The target is a cupin type-2 domain-containing protein.

Target sequence: MLMQLNGVGVANVTFEPACRNNWHIHYGEKGGGQILLVTGGRGWYQEWGKEAQVLHAGDVVAIPVGVKHWHGAAKDSWFAHIAIEVPGENTSNEWLEPVSEEEYKKLK

Starting nanobody, numbered sequentially rather than by an antibody scheme: EVQLVESGGGVVQPGGSLRLSCAASGFTFSKYAMYWYRQAAGIERELIASITRRRYALYVDSVKGRFTISRDNSENTMYLQMNSLRAEDTGLYYCAAFQRRDGKDTEYWGQGTLVTVSS

The predicted pose of the binder on its target:
Amino acid sequence: MLMQLNGVGVANVTFEPACRNNWHIHYGEKGGGQILLVTGGRGWYQEWGKEAQVLHAGDVVAIPVGVKHWHGAAKDSWFAHIAIEVPGENTSNEWLEPVSEEEYKKLK
Amino acid sequence: EVQLVESGGGVVQPGGSLRLSCAASGFTFSKYAMYWYRQAAGIERELIASITRRRYALYVDSVKGRFTISRDNSENTMYLQMNSLRAEDTGLYYCAAFQRRDGKDTEYWGQGTLVTVSS
């Protein structure tokens, strides 16, 4: 569910176990990007070329513009977060390839 | 009909260079992220480089600094410049295109071009 006020978009997002986004990039100028506020369950955040980072309730993730990343639920847990769209100019998203099933299964 | 046609593969000595091309037709090339995968004998196909619609180039560690991906949207063509080639780079190189539209993923693949690095 997405709500907006003065260009600030806020969504409450829930993933079923093993569900996750494709790799993607947030674009924007003079701002942009996304903030995740984890509200429950256990999930993952990973930037391309880095190790995945486990997420639990209370964790906060700042996702800069131009960074290829994904996030989603752990294979054995639901995962929920609030997403805050950081205001900026010329913002958009590019959705990329699915997260490799083989690489995903390696995550605990 | 959608086509992705790779070319430029061949036999080269270690330390040599090759330039691969992927000519695309049958879809709006500029709206797709483009990818190079490679497959060595007996091994699953692996992503090695990608280039976004905004021309952000991304590489796996094993090819960073040696390979350069680029795209020319006016010619509907993607390229892979491969320098400092090693025996481990031998394999079949595939071009792929990806778009997510209206919640659906669309994926196209070429048939591959063979690169052999041997002395």

Every structure and binding outcome described here comes from computation, and none from experiment.

## Step 1: Methionine in CDR1

What does Tyr35→Met do to the starting nanobody?

Prediction: The mutant is expected to be a weaker binder. Tyr35 lies against target Glu97 and hydrogen bonds to both its side chain and its backbone. Methionine touches target Leu96 and Glu97 but makes neither bond, and binder Thr52 loses contact with Leu96. A polar ring may suit this spot better than a flexible, nonpolar chain. The starting design remains the running best.

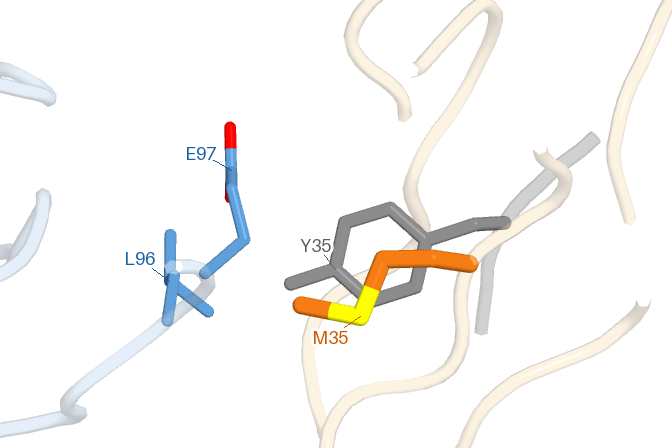
Tyr35→Met beside target Leu96 and Glu97, with the old side chain in gray, the new one in orange and target residues in blue. In every panel, a dashed line is a polar contact in that particular model; some don't hold up in repeat predictions, and the text doesn't count them.

## Step 2: Tyrosines in CDR2 and CDR3

How does Leu58→Tyr + Asp105→Tyr fare?

Prediction: Predicted binding is stronger, and both mutations join the running best. Tyr58 keeps leucine's contacts with target Trp48 and Lys68 and also reaches Ile25, so the larger ring seems to cover this patch more fully. Tyr105 only grazes target Asn22 and Pro98, much as aspartate grazed Asn22.

Hydrogen bonds shift too. Binder Ser50 and Arg53 gain them with target Lys68 and Ser92, respectively, while binder Tyr35 and Thr52 lose theirs to the side chains of target Glu97 and Tyr27. Since the mutations arrive together, neither can take sole credit.

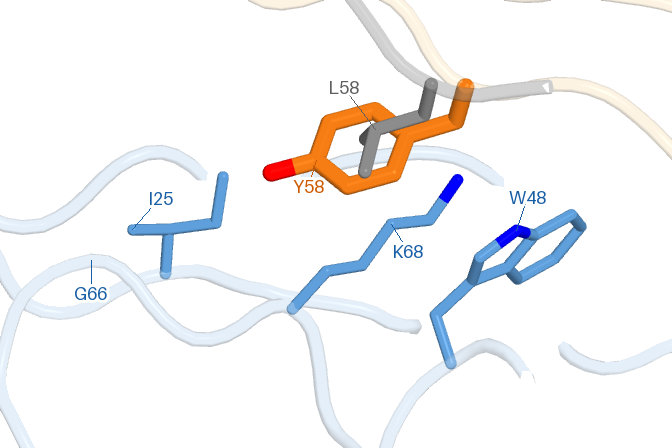
Leu58→Tyr among target Ile25, Trp48, Gly66 and Lys68.

## Step 3: One methyl group in CDR3

Does Thr106→Ser make a difference?

Prediction: The design performs about the same in silico. Neither threonine nor serine stays in contact with the target, which probably explains why removing a methyl group matters so little. The running best keeps Thr106.

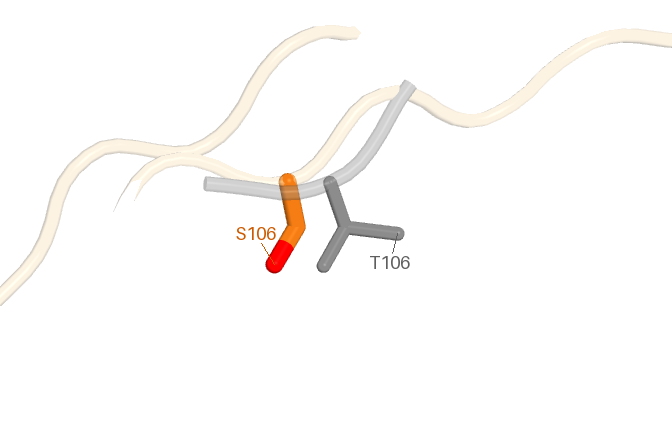
Thr106→Ser, with no target residue near enough to be shown.

## Step 4: A hydroxyl at position 98

What comes of Phe98→Tyr?

Prediction: By the model, this design is more likely to bind, and it becomes the running best. Both rings rest against target Glu97 and Pro98, and the added hydroxyl shows no hydrogen bond to the target. The benefit may be indirect: binder Tyr105 now settles against target Asn22 and Trp95, although binder Leu47 loses contact with target Trp48.

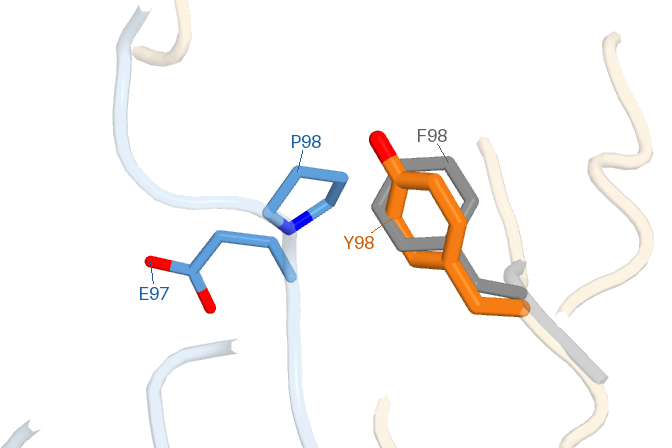
Phe98→Tyr next to target Glu97 and Pro98.

## Step 5: Lysine in CDR2

Arg53→Lys keeps the positive charge, so how does it compare?

Prediction: Predicted binding is essentially unchanged, and Arg53 stays. The arginine contacts target Tyr27, hydrogen bonds to Ser92 and forms a salt bridge with Glu94. Lysine gives these up but still lies along Glu94 and bonds to it through its own backbone. Binder Tyr105 also slips off target Trp95. The arginine's extra interactions apparently add less than their appearance suggests.

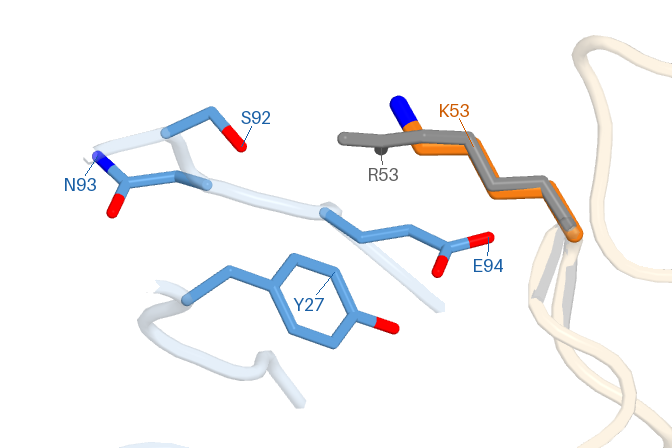
Arg53→Lys with target Tyr27, Ser92, Asn93 and Glu94.

## Step 6: Valine in CDR3

How does the design respond to Tyr105→Val?

Prediction: It underperforms by a wide margin in silico, so Tyr105 is retained. The tyrosine leans on target Asn22 and Trp95, whereas the short valine makes no lasting contact. Binder Tyr98 also leaves target Glu97 and Pro98 for a contact with Leu96 and a hydrogen bond to Asn22. This suggests that the two CDR3 tyrosines help hold each other in place.

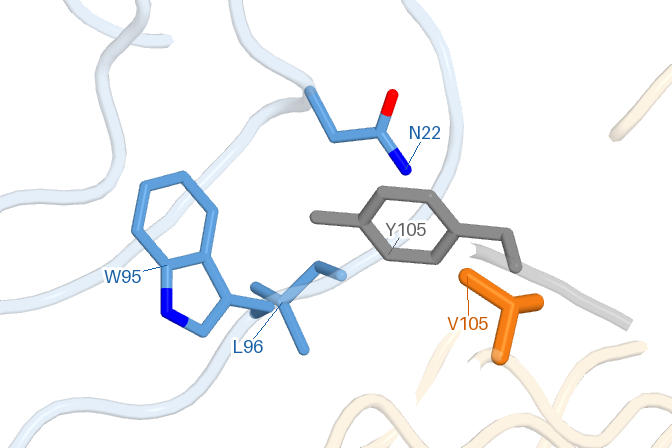
Tyr105→Val near target Asn22, Trp95 and Leu96.

## Step 7: A charge reversal at position 54

What is the effect of Arg54→Glu?

Prediction: Predicted binding is weaker, and the running best keeps Arg54. Both side chains touch target Tyr27, so the contacts do not explain the drop. One possibility is that a negative charge is unwelcome near a target surface that already carries Glu94.

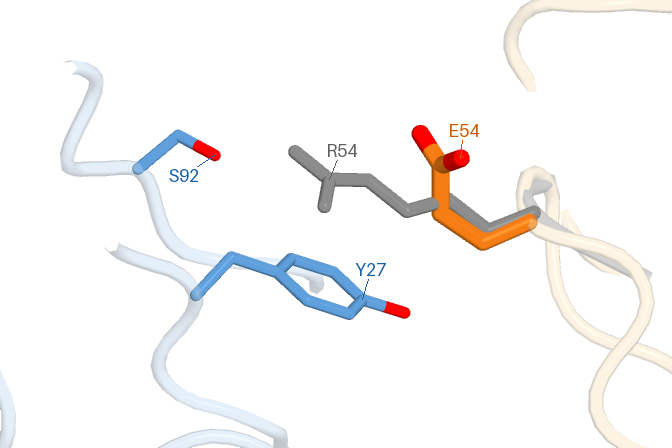
Arg54→Glu beside target Tyr27 and Ser92.

## Step 8: Leucine at 53, glutamine at 105

Where does Arg53→Leu + Tyr105→Gln lead?

Prediction: The pair is far less likely to bind, by the model, and is set aside. Leu53 keeps the contact and backbone hydrogen bond with target Glu94 but loses the salt bridge and the links to Tyr27 and Ser92. Gln105 only brushes target Asn22, and binder Tyr98 again leaves target Glu97 and Pro98. The resemblance to step 6 points toward position 105, though this step cannot separate the two mutations.

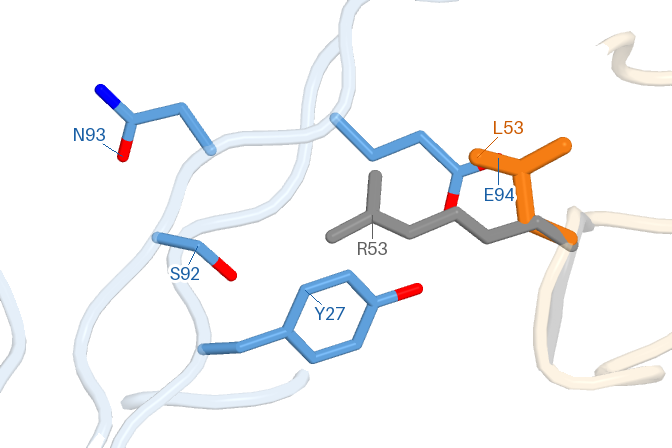
Arg53→Leu facing target Tyr27, Ser92, Asn93 and Glu94.

## Step 9: Two changes within CDR2

What happens with Thr52→Ile + Tyr56→Ser?

Prediction: A much weaker binder is expected, and neither mutation is kept. Isoleucine turns threonine's glancing contacts into closer ones with target Ile25 and Leu96. Serine, however, cannot replace Tyr56 against target Tyr27, and binder Tyr58 loses touch with Ile25. The lost aromatic contacts may outweigh the new hydrophobic ones, or the isoleucine may itself crowd Tyr58.

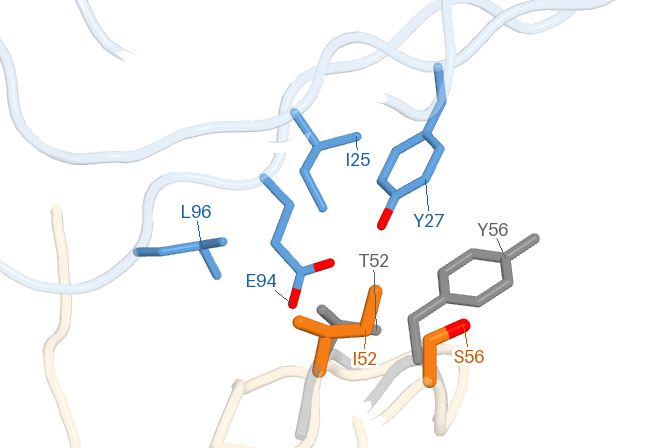
Thr52→Ile + Tyr56→Ser with target Ile25, Tyr27, Glu94 and Leu96.

## Step 10: Leucine at 58, asparagine at 105

How does Tyr58→Leu + Tyr105→Asn compare with the running best?

Prediction: Predicted binding is far weaker, so both tyrosines stay. Leu58 holds on to target Lys68 but not Ile25 or Trp48, while Asn105 skims target Asn22 and misses Trp95. Binder Leu47 regains target Trp48, and binder Tyr35 regains its hydrogen bond to the side chain of target Glu97. These gains seem too small to replace the surface the two rings covered.

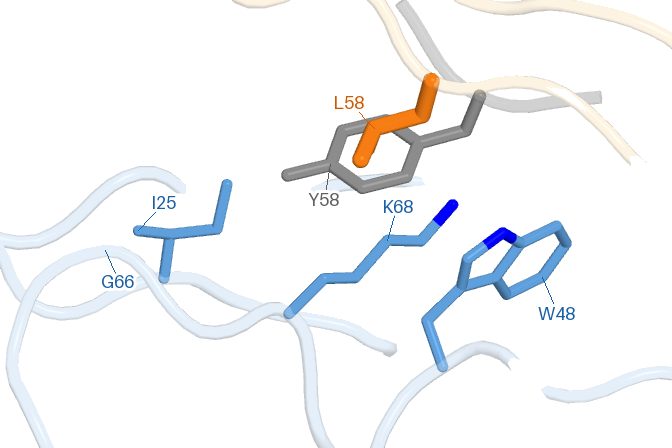
Tyr58→Leu among target Ile25, Trp48, Gly66 and Lys68.

## Step 11: Tryptophan at 54, methionine at 98

What does the model make of Arg54→Trp + Tyr98→Met?

Prediction: This variant badly underperforms in silico and is dropped. In the running best, Arg54 meets target Tyr27, and Tyr98 meets target Glu97 and Pro98. The mutant cannot be placed reliably on the target, so there are no trustworthy new contacts to show which mutation is responsible.

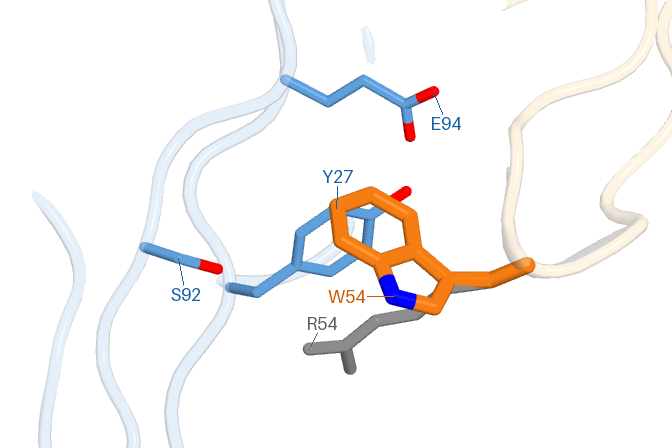
Arg54→Trp, overlaid on the earlier design's pose, near target Tyr27, Ser92 and Glu94.

## Step 12: Serine at 58, valine at 100

What follows from Tyr58→Ser + Arg100→Val?

Prediction: The model rates the design much less likely to bind, and the running best stands. Ser58 still touches target Trp48 but no longer reaches Ile25 or Lys68. Val100 loses the contact arginine made with target Trp95. Both replacements are probably too short for their sites, though their shares of the loss are unknown.

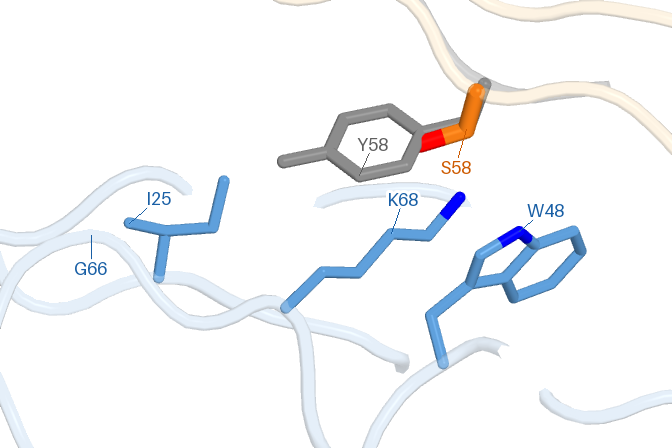
Tyr58→Ser with target Ile25, Trp48, Gly66 and Lys68.

## Step 13: Glutamine at 58, glutamate at 105

How does the polar pair Tyr58→Gln + Tyr105→Glu perform?

Prediction: It is expected to be a far weaker binder and is not adopted. Gln58 reaches target Trp48 and Lys68 but misses Ile25. Glu105 makes only faint contact with target Asn22 and Pro98, and none with Trp95. Binder Tyr35 and Thr52 recover hydrogen bonds to target Glu97 and Tyr27, respectively, but these appear to be a poor trade for the broad faces of the rings.

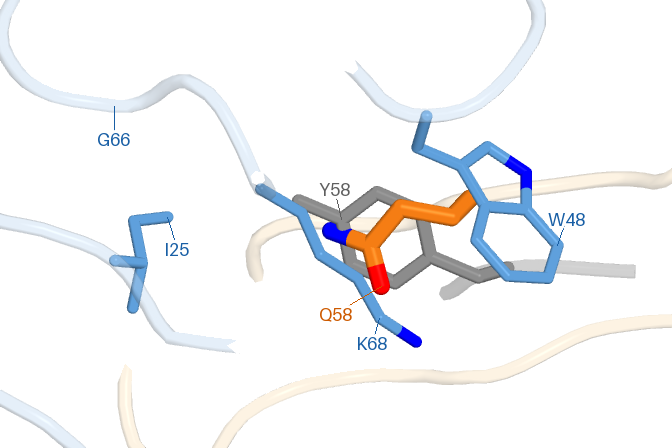
Tyr58→Gln beside target Ile25, Trp48, Gly66 and Lys68.

## Step 14: Arginine in CDR1

What does Ala33→Arg bring?

Prediction: Much weaker predicted binding, so Ala33 stays. The alanine sits at the edge of contact with target Glu94 and Leu96. An arginine might in principle pair with that glutamate, yet the model finds no dependable arrangement for the complex. Lack of room for the long side chain is a plausible cause, but there are no contacts to confirm it.

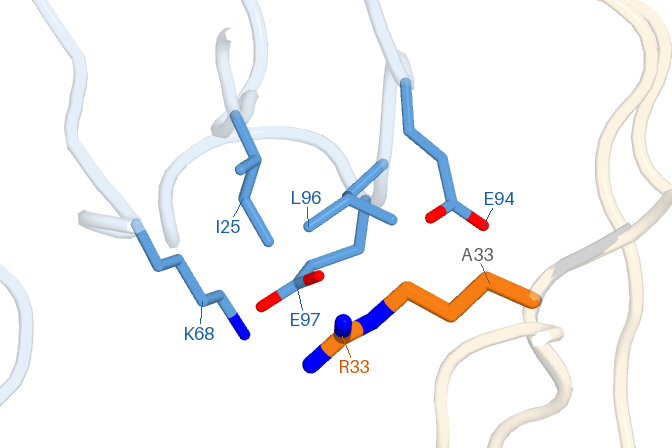
Ala33→Arg, overlaid on the earlier design's pose, among target Ile25, Lys68, Glu94, Leu96 and Glu97.

## Step 15: Leucine in CDR3

How does Tyr98→Leu turn out?

Prediction: In silico, it heavily underperforms the running best, which keeps Tyr98. Leucine maintains contact with target Glu97 but not Pro98, and binder Tyr105 comes away from target Asn22 and Trp95. Aromatic rings often sit well against proline, and this one seems also to support its CDR3 partner. Hydrophobic character alone does not appear to be enough.

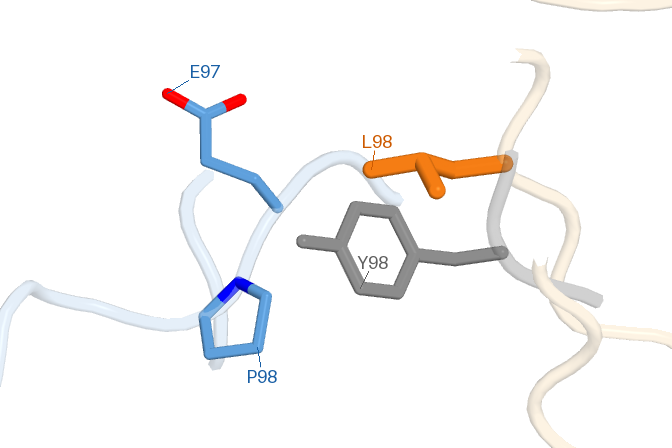
Tyr98→Leu next to target Glu97 and Pro98.

## Step 16: Serine at position 100

What is the result of Arg100→Ser?

Prediction: The mutant is less likely to bind, by the model, and Arg100 is kept. Arginine lies against target Trp95, while serine has no stable contact with the target. Binder Tyr105 loses Trp95 as well. Arginine's long chain and flat, positive tip generally suit a tryptophan ring, which may be what serine cannot supply.

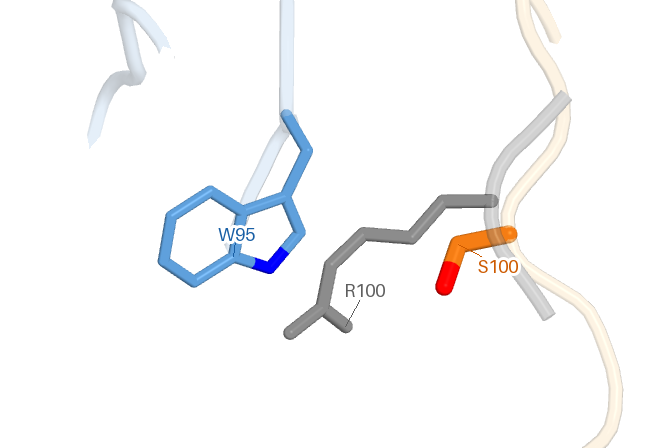
Arg100→Ser beside target Trp95.

## Step 17: Glutamine at position 105

What does Tyr105→Gln do on its own?

Prediction: Predicted binding is far weaker, and the tyrosine stays. Glutamine loses target Trp95 and keeps only a light touch on Asn22. Binder Tyr98 trades target Glu97 and Pro98 for a hydrogen bond to Asn22, just as in step 8. This mutation is therefore enough to produce a large loss, and that earlier result says little about Leu53.

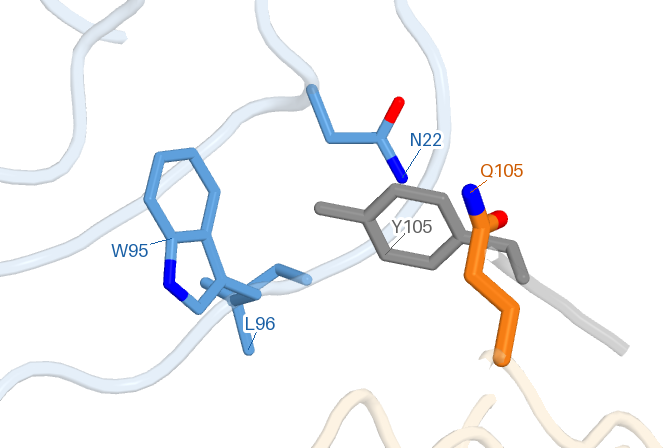
Tyr105→Gln near target Asn22, Trp95 and Leu96.

## Step 18: Histidine in CDR1

How does Tyr35→His fare?

Prediction: It outperforms the running best in silico and takes its place. Histidine keeps the contacts with target Leu96 and Glu97, though it lacks tyrosine's hydrogen bond to the Glu97 backbone. Nearby, the backbone of binder Ala33 gains a hydrogen bond to target Glu94, binder Ser50 gains one to Glu97, and binder Leu47 returns to target Trp48. Binder Tyr56 loses contact with target Tyr27.

The smaller ring may let its neighbors draw closer while preserving a flat, polar surface that methionine lacked.

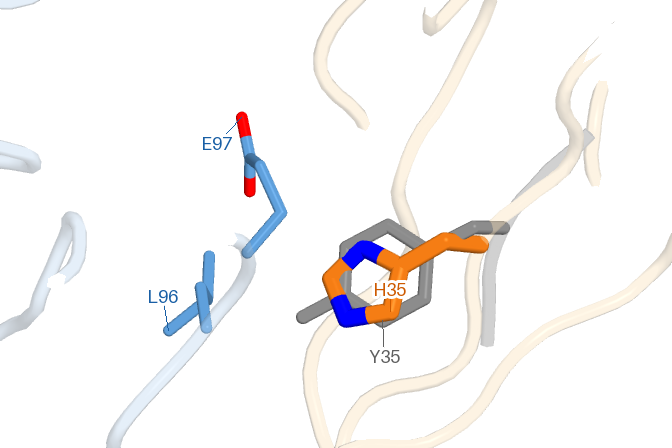
Tyr35→His against target Leu96 and Glu97.

## Step 19: Leucine at 33, valine at 58

What happens with Ala33→Leu + Tyr58→Val?

Prediction: The design is expected to be a much weaker binder, and neither mutation carries forward. In the running best, Ala33 fits against target Glu94 and Leu96, and Tyr58 spans target Ile25, Trp48 and Lys68. The mutant's placement is too uncertain to read contacts from. Crowding at position 33 would agree with step 14, but removing the ring at 58 could also contribute.

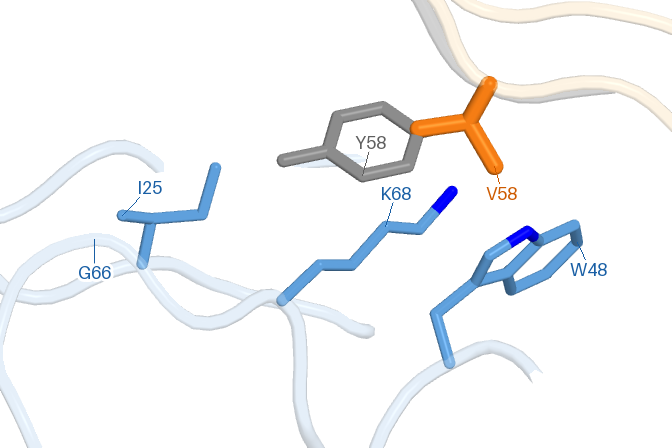
Tyr58→Val, overlaid on the earlier design's pose, with target Ile25, Trp48, Gly66 and Lys68.

## The overall best design

The best design comes from step 18 and carries Tyr35→His + Leu58→Tyr + Phe98→Tyr + Asp105→Tyr. Its predicted binding is far stronger than that of the starting nanobody, and its interface is modelled with confidence.

Final sequence: EVQLVESGGGVVQPGGSLRLSCAASGFTFSKYAMHWYRQAAGIERELIASITRRRYAYYVDSVKGRFTISRDNSENTMYLQMNSLRAEDTGLYYCAAYQRRDGKYTEYWGQGTLVTVSS

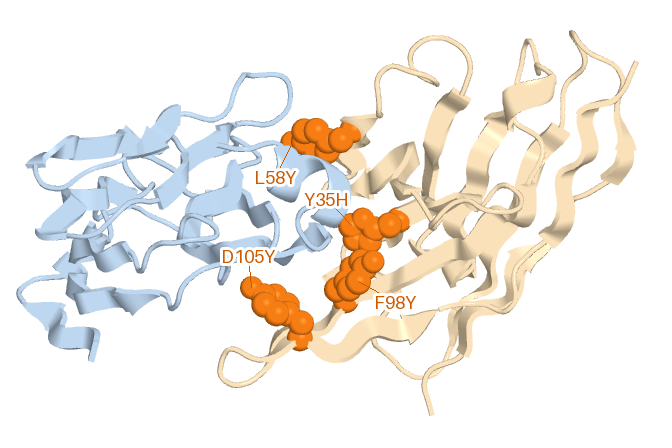
The final complex, with the target in pale blue, the binder in pale orange and the side chains that differ from the start as orange spheres.

## What this target wants from a binder

The predictions favor a binder that covers the target's stretch from Ser92 to Pro98, along with Asn22, Tyr27 and the patch formed by Ile25, Trp48 and Lys68.

The clearest preferences are in CDR3. Tyrosine at binder position 98, against target Glu97 and Pro98, does better than phenylalanine and far better than leucine. Tyrosine at 105, against target Asn22 and Trp95, does far better than valine or glutamine. Arginine at 100 also reaches Trp95 and is preferred to serine.

In CDR1, the model favors a small alanine at 33 and a compact, polar histidine at 35, both against target Leu96. In CDR2, tyrosine at 58 covers the target's Trp48 patch most fully, although that position is only ever changed alongside another. Arginine is preferred to glutamate at 54. Position 53 accepts arginine or lysine, both of which bond through their backbone to target Glu94.

The predictions argue against bulk at binder position 33, methionine at 35, an acidic side chain at 54, a short one at 100 and nonaromatic replacements at 98 or 105. They also disfavor Thr52→Ile + Tyr56→Ser as a pair. Wherever a step gives up an aromatic ring and gains hydrogen bonds elsewhere, predicted binding still falls, so the model favors keeping those rings against the target.